The target is a flavin reductase-like domain-containing protein from Bacillales.

Target sequence: MDTKLLRQTFGKFPTGVTVVTWFDGVGINGITVNSFTSVSLEPALALVSIDKKANALSQMKNNAFTINILSDQQESIAWQFAGRKQEGLEITWIKDGIAPKIEDVCAFIECKPWKEVDAGDHVLFIGEILNFGRTNSEALTFFEGKMGSTKQFIQQ

Starting minibinder sequence: GEAEFRKLTSSELKALLRELSGEAEQINEDRDRKEAARARGDLELAEAIVLPSEEYVDSVHQQKAAIHRILFAKREANGGKATLDDDDFR

Computed backbone of the complex, before any changes:
């Protein structure tokens, strides 16, 4: 199996970009993924898929988390939590719920843990949605390994 | 509540976080056991597993969040800047 070609094939599906955030006992941690799926409205469920090699795995187990759908002004936040440290980056955290939220995101989805499913080299973290919200911001997008913005509409 | 948590030391708060995290884990394990029993048709076991109310589960996570807020504020009050612990890589 050529996994490079498989990843490139997956990259033909355009996505938003999320940072999943949680309290880890001493502070706030997060991980950037584009593996977000809306799962169910009743019960209200959302899903992210997390690599088993990520330190996030043990910290997210049985823990509340927020899915922060990033705005197109938040590319630096995406890189920060994807392992590319962004010098001088300041993040304003909203901590009034069960998990931390990033200020001014396109949308947020605040979850309590519902189910964790072992899925090969990843774990599916399914959360039950307790709180959510959105702004009027354009979303950060990801396509073929490149960040973009929903500002670009197809002209007719 | 949060007022009671403010009376605790950081060490006591961290111990309480560990207890609450263990309770959250137990709740999820019981849910998984109940679901698995139902899936294989063991309805007697499935019915014997009693899950806590949604309100109680929510309160566990609310308490964890409140403790985190207090620990975070104690770090700032001591002149330290609260820092995010980054993963090395996803």
């Amino acid at each position: 199996m050529d996994t490079k070609l498989l990843r490139q094939t997956f990259g033909k599906f355009p996505t938003g970009v999320t940072v999943v955030t949680w309290f880890d006992g001493v502070g706030i941690n997060g991980i950037t993924v584009n593996s977000f799926t809306s799962v169910s409205l009743e019960p209200a469920l959302a899903l992210v898929s997390i690599d088993k090699k990520a330190n996030a795995l043990s910290q997210m187990k049985n823990n509340a988390f927020t899915i922060n759908i990033l705005s197109d002004q938040q590319e630096s936040i995406a890189w920060q939590f994807a392992g590319r440290k962004q010098e001088g980056l300041e993040i304003t955290w909203i901590k009034d719920g069960i998990a931390p939220k990033i200020e001014d995101v396109c949308a947020f989805i605040e979850c309590k843990p519902w189910k964790e499913v072992d899925a090969g080299d990843h774990v599916l973290f399914i959360g039950e949605i307790l709180n959510f919200g959105r702004t009027n911001s354009e979303a950060l997008t990801f396509f073929e390994g490149k960040m973009g913005s929903t500002k670009q509409f197809i002209q007719q | 509540g949060e007022a009671e948590f403010r009376k605790l030391t950081s060490s006591e708060l961290k111990a309480l976080l560990r207890e609450l995290s263990g309770e959250a884990e137990q709740i999820n394990e019981d849910r998984d056991r109940k679901e698995a029993a139902r899936a294989r048709g063991d309805l007697e076991l499935a019915e014997a597993i009693v899950l806590p109310s949604e309100e109680y589960v929510d309160s566990v996570h609310q308490q964890k969040a409140a403790i985190h807020r207090i620990l975070f504020a104690k770090r700032e009050a001591n002149g330290g800047k609260a820092t995010l612990d980054d993963d090395d890589f996803r």

All structures and outcomes here are model predictions rather than experimental measurements.

## Round 1: Two sites in helix 2

What happens with K14→F/A24→H, which puts two aromatic rings on the binder's second helix? The starting design has no reliable placement on the target, so the old residues' contacts are unknown.

Prediction: The variant ranks worse, and the start remains the parent sequence. The variant's placement is also uncertain, leaving no contacts to explain the drop.

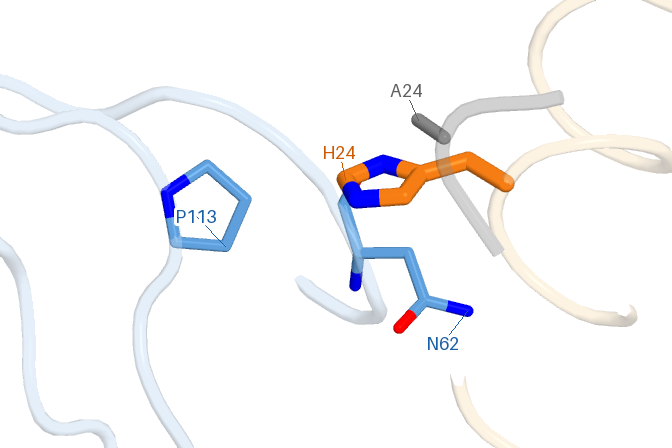
A24→H near target N62 and P113, with the old side chain gray, the new one orange and target residues blue. Throughout, dashed lines are the polar contacts of just the one model drawn; the text counts only contacts that most of the models share.

## Round 2: Neutral polar side chains

Does E25→Q/L84→T help, removing a charge from helix 2 and making a loop residue more polar?

Prediction: Expected affinity is about the same, and the binding site stays unresolved. Neither mutation is kept.

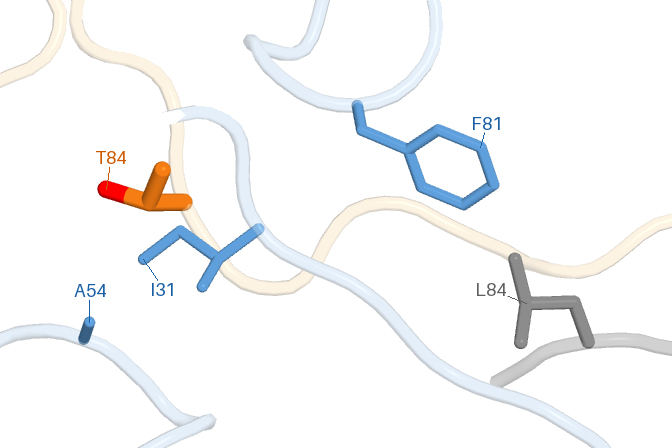
L84→T near target I31, A54 and F81, with the old binder overlaid on the new pose.

## Round 3: The terminal loop

How about K81→N/L84→M, which trades a loop lysine for an amide and a branched leucine for flexible methionine?

Prediction: The ranking hardly moves, so the parent sequence stands. Neither threonine nor methionine has revealed a preference at position 84.

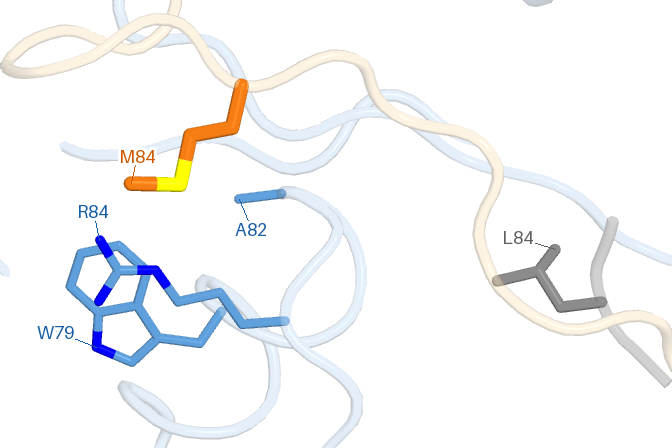
L84→M near target W79, A82 and R84, with the old binder overlaid on the new pose.

## Round 4: Charged side chains

What does D32→E/L71→K do, lengthening an acid in helix 2 and adding a positive charge to helix 4?

Prediction: Modelled binding is essentially unchanged, still without a trustworthy interface. The pair is set aside.

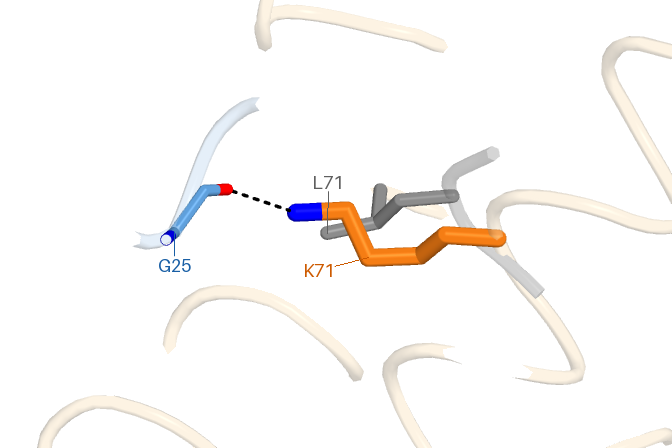
L71→K near target G25.

## Round 5: Trading rings

Can H61→L/L71→Y help by removing one polar ring from helix 4 and adding another farther along?

Prediction: This variant is predicted to bind worse and is dropped. Its placement is too uncertain to show why.

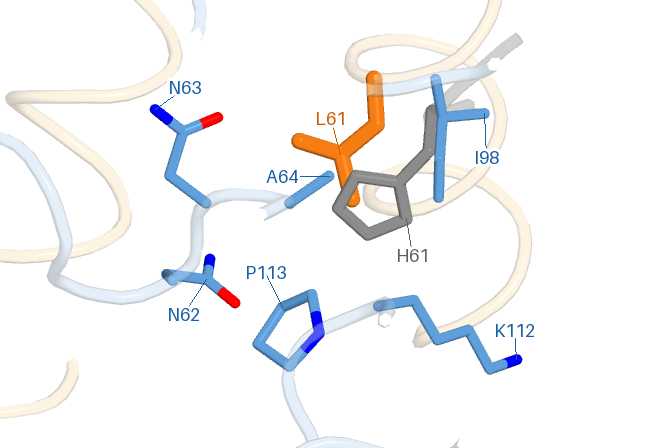
H61→L near target N63, A64 and P113.

## Round 6: Two acids

What follows from E54→F/D87→T, which replaces a helix 4 acid with a hydrophobic ring and a loop acid with threonine?

Prediction: The pair is expected to reduce affinity and is not kept. No dependable contacts account for this.

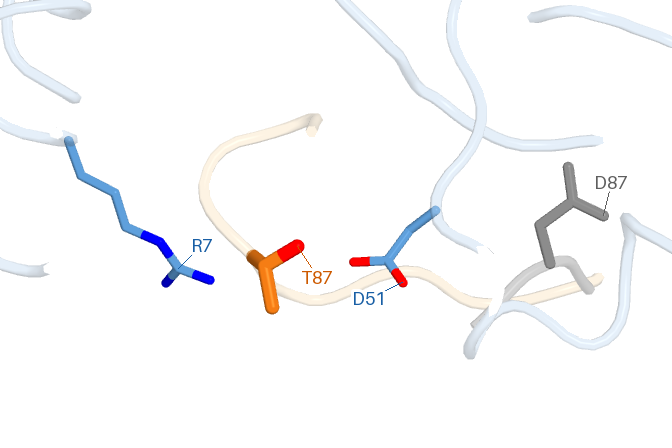
D87→T near target R7 and D51, with the old binder overlaid on the new pose.

## Round 7: Larger side chains

How does the binder respond to N28→W/A65→L/H68→Y, which adds bulk to helices 2 and 4?

Prediction: It ranks worse, leaving the parent sequence in place. Crowding is conceivable, but there is no reliable complex to check.

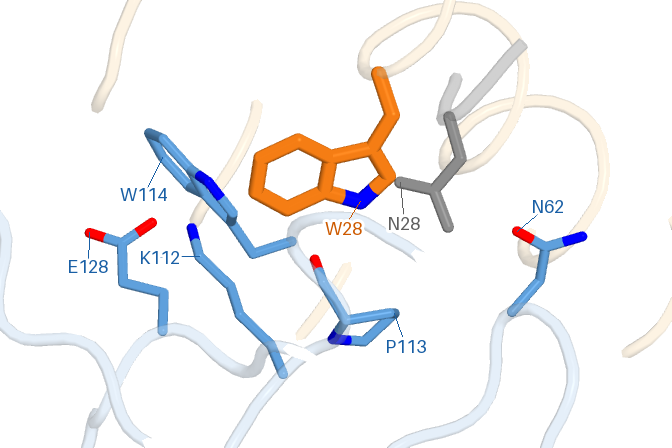
N28→W near target N62, P113 and W114.

## Round 8: Shifting the charge

Does H68→R/D86→I help, adding a positive charge to helix 4 and making a loop acid hydrophobic?

Prediction: Predicted binding is weaker, for reasons the uncertain structure cannot reveal. Both mutations are discarded.

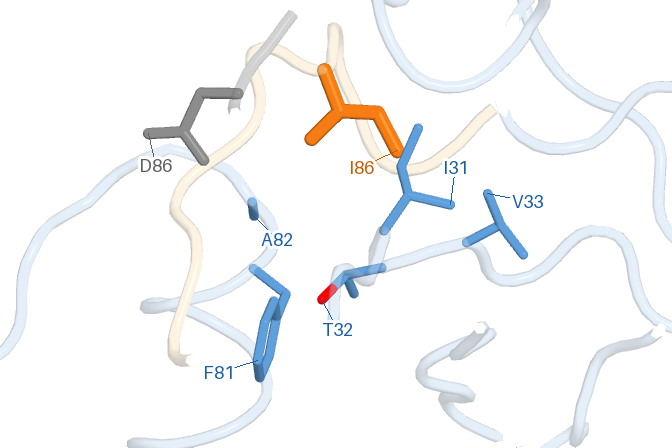
D86→I near target I31, V33 and F81, with the old binder overlaid on the new pose.

## Round 9: Helix 4 and the last residue

What about V57→Y/K64→Q/R90→H, which enlarges a helix 4 valine and reduces positive charge in that helix and the tail?

Prediction: The trio is predicted to weaken binding and is left behind. Its contacts remain unresolved.

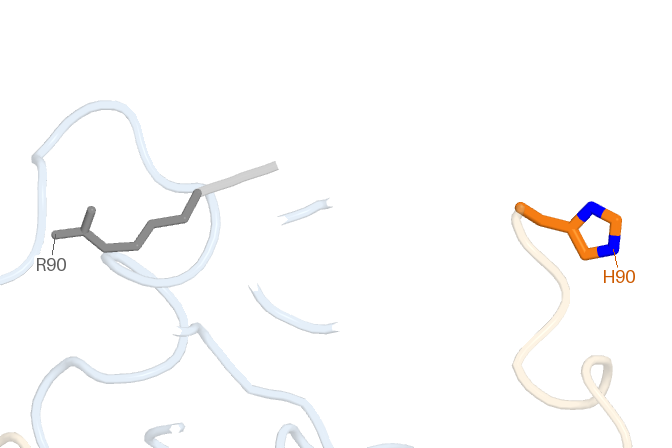
R90→H, with the old binder overlaid on the new pose and no target residue close enough to draw.

## Round 10: Valine and asparagine

How does H61→V/D85→N fare, with a branched hydrophobic residue in helix 4 and a neutralized loop acid?

Prediction: It ranks worse and is not retained. Valine tends to disfavor helices, but that would not explain the leucine variant in round 5.

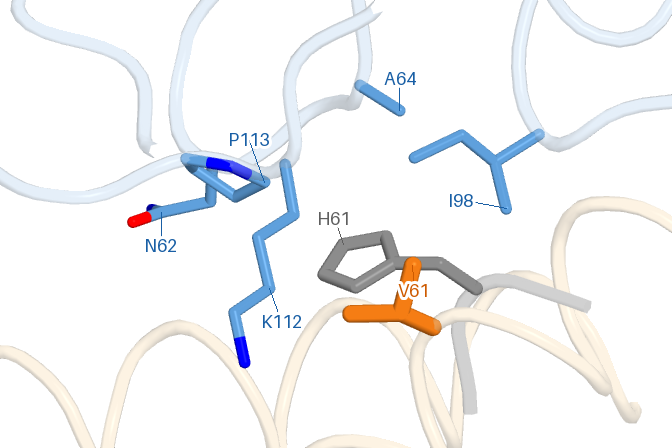
H61→V near target A64, I98 and P113.

## Round 11: Length, polarity and charge

What comes of N28→Q/H61→L/R69→D, which lengthens a helix 2 amide while removing a ring and reversing a charge in helix 4?

Prediction: Expected affinity falls, and the parent sequence stays. Every variant lacking H61 has ranked worse so far, though always with other mutations and no clear interface.

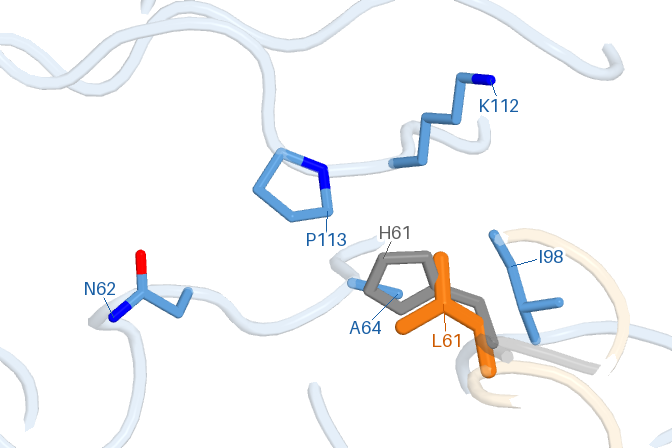
H61→L near target N62, A64 and P113.

## Round 12: Glycine and arginine

What does N28→G/F89→R do, removing a helix 2 side chain and making a loop aromatic charged? Neither old residue has known contacts.

Prediction: The variant ranks far better and becomes the parent sequence, now with a well-defined position on the target. G28 just grazes target N62, while R89 makes no consistent contact.

Glycine may let helix 2 approach more closely, which would fit the poorer rankings with tryptophan and glutamine there. Still, no variant separates its effect from that of R89.

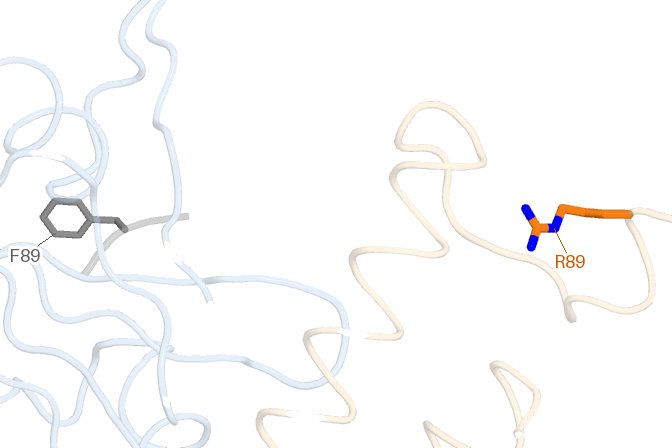
F89→R, with the old binder overlaid on the new pose and no target residue close enough to draw.

## Round 13: Three acids facing lysines

How does E35→D/E54→S/D58→T affect binding? In helix 2, E35 rests against target K115 and forms a salt bridge with it. In helix 4, E54 and D58 both form salt bridges with target K112, and E54 also lies near target E128.

Prediction: Predicted binding is much stronger, and all three mutations join the parent sequence. D35 keeps the salt bridge to K115. S54 and T58 hydrogen-bond to K112, with S54 also using its backbone. Elsewhere, binder R31 settles against target W114, and binder H61 against target N63 and A64.

Small hydroxyl side chains may fit this target strand more closely, while losing E54 likely eases repulsion from E128. No single mutation can take the credit.

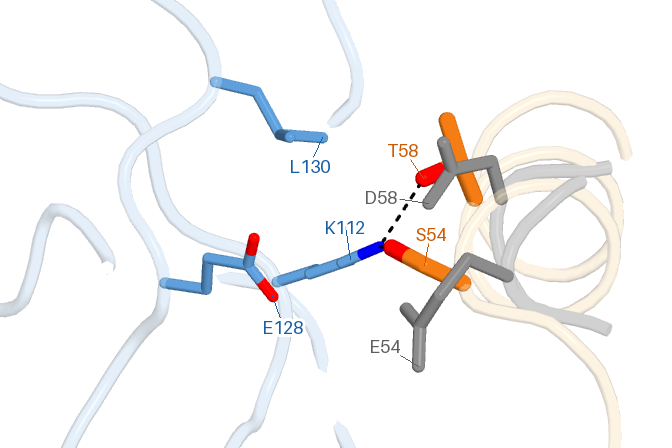
E54→S/D58→T near target K112, E128 and L130.

## Round 14: Along helix 4

Can H61→I/Q62→V/L71→H improve the fit? H61 nestles against target N63, A64 and P113, while Q62 and L71 only brush target I98 and G25, respectively.

Prediction: The variant is predicted to bind far worse and is dropped. It no longer has a reliable placement. Losing H61 is a plausible cause, since its flat, polar ring may suit this partly polar patch better than an aliphatic chain. Two new beta-branched residues could also strain the helix.

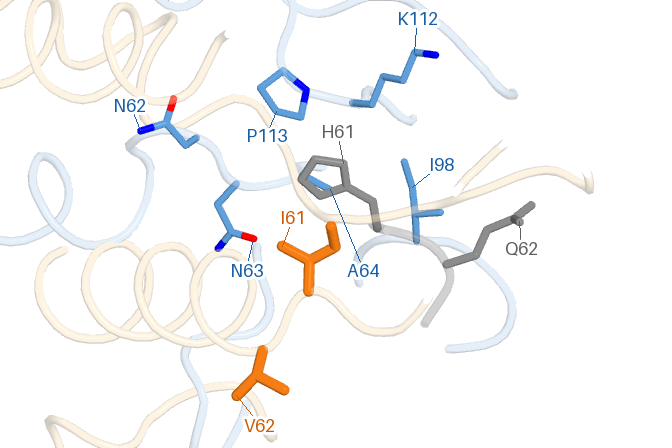
H61→I/Q62→V near target N63, A64, I98 and P113, with the variant overlaid on the earlier pose.

## Round 15: The lysine partners

What happens with D35→Y/T58→D? Binder D35 forms a salt bridge with target K115, and T58 hydrogen-bonds to target K112.

Prediction: The pair is expected to reduce affinity sharply and is not kept. Y35 lies against K115 without pairing charges, while D58 regains its salt bridge to K112. Binder S54 loses its backbone hydrogen bond to K112, and binder H61 and A65 lose contact with target A64 and F23, respectively. The restored salt bridge apparently cannot offset these losses.

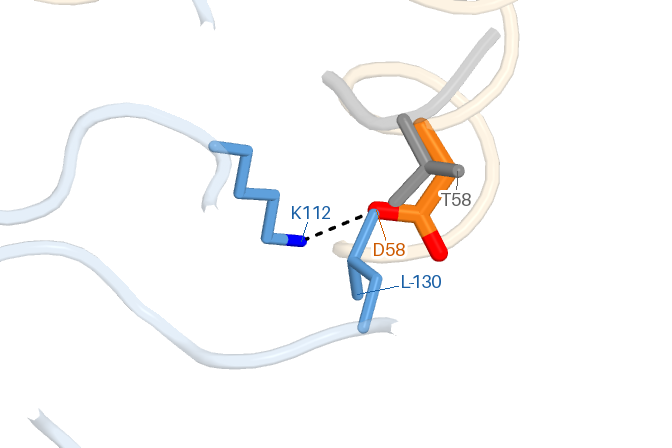
T58→D near target K112 and L130.

## Round 16: Two rings on helix 4

Does H61→N/F72→D suit the interface? H61 sits against target N63, A64 and P113, and F72 against target I28 and K95.

Prediction: It ranks far worse, its placement becomes uncertain, and the parent sequence holds. Aspartate is probably a poor partner for hydrophobic I28, and asparagine, like the other replacements for H61, lacks a ring. Either could contribute.

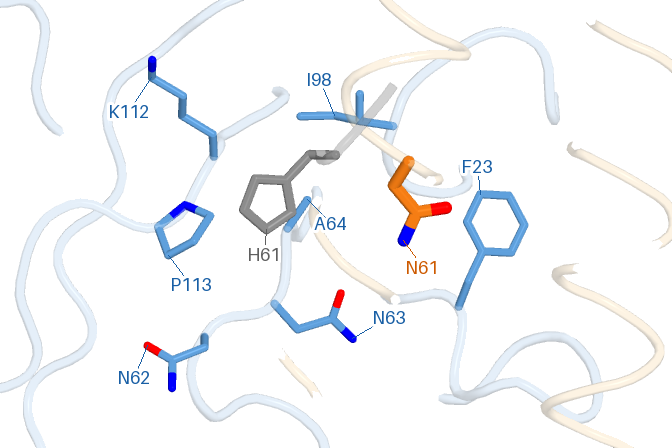
H61→N near target F23, N63, A64 and P113.

## Round 17: Branched side chains

What about A65→T/R75→I in helix 4? A65 tucks against target F23 and I98, and R75 hydrogen-bonds to the backbone of target V26.

Prediction: These mutations are predicted to weaken binding greatly and are discarded. T65 keeps alanine's partners and hydrogen-bonds to the target backbone at G97 and I98, but I75 only skims V26. The binder shifts: T58 meets target L130, and R69 loses its hydrogen bond to target G97. Extra bulk at 65 or the lost arginine anchor may displace the helix.

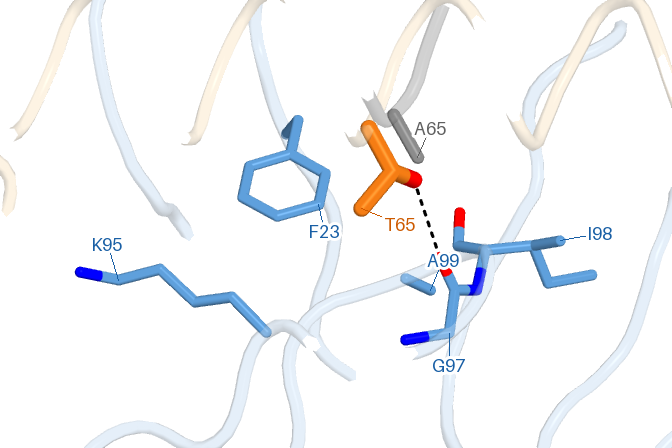
A65→T near target F23, G97 and I98.

## Round 18: Aliphatic replacements

How does R69→I/F72→L fare? R69 lies along target K95 and hydrogen-bonds to the backbone of K95 and G97, while F72 contacts target I28 and K95.

Prediction: Expected affinity is about level, so the parent sequence is retained. I69 rests against target F23 and K95, L72 keeps only target I28, and binder L17 loses contact with target G25. New hydrophobic contact may compensate for the missing hydrogen bonds.

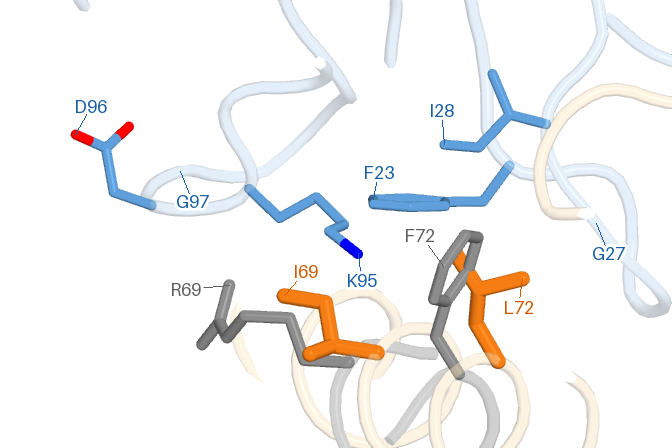
R69→I/F72→L near target F23, I28 and K95.

## What this target wants

The best design comes from round 13. It carries N28→G/E35→D/E54→S/D58→T/F89→R, ranks far better than the start and has a confidently predicted interface.

Final sequence: GEAEFRKLTSSELKALLRELSGEAEQIGEDRDRKDAARARGDLELAEAIVLPSSEYVTSVHQQKAAIHRILFAKREANGGKATLDDDDRR

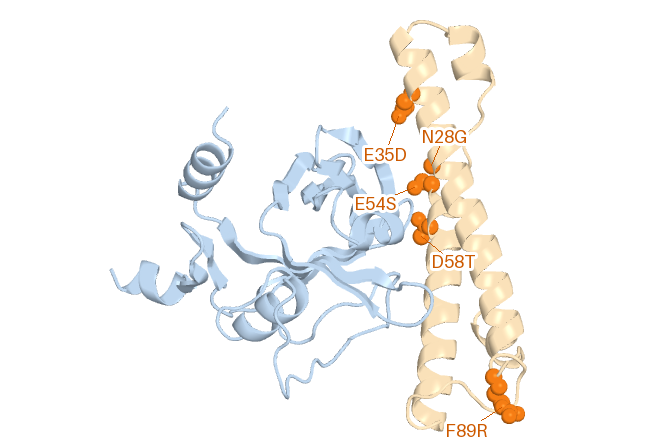
The final complex, with the target pale blue, the binder pale orange and side chains that differ from the start as orange spheres.

The predictions favor an interface carried mainly by helix 4, although mutations always came in groups, so individual preferences are inferences. Small hydroxyl residues at binder positions 54 and 58 suit target K112. Histidine at 61 fits against target N63, A64 and P113, with binder K64 also hydrogen-bonding to N63. Alanine at 65 suits target F23 and I98.

Farther along, binder H68, R69 and R75 hydrogen-bond to the backbone of target loops, and position 72 favors a hydrophobic residue against target I28. Isoleucine at 69 with leucine at 72 is tolerated.

On helix 2, the predictions favor glycine at 28 and aspartate at 35, the latter facing target K115. Binder L17 and R31 add support against target G25 and W114, respectively.

The predictions argue against replacing H61, adding bulk at 28 or 65, placing acids at 54, 58 or 72, and giving up the polar contacts of D35 or R75.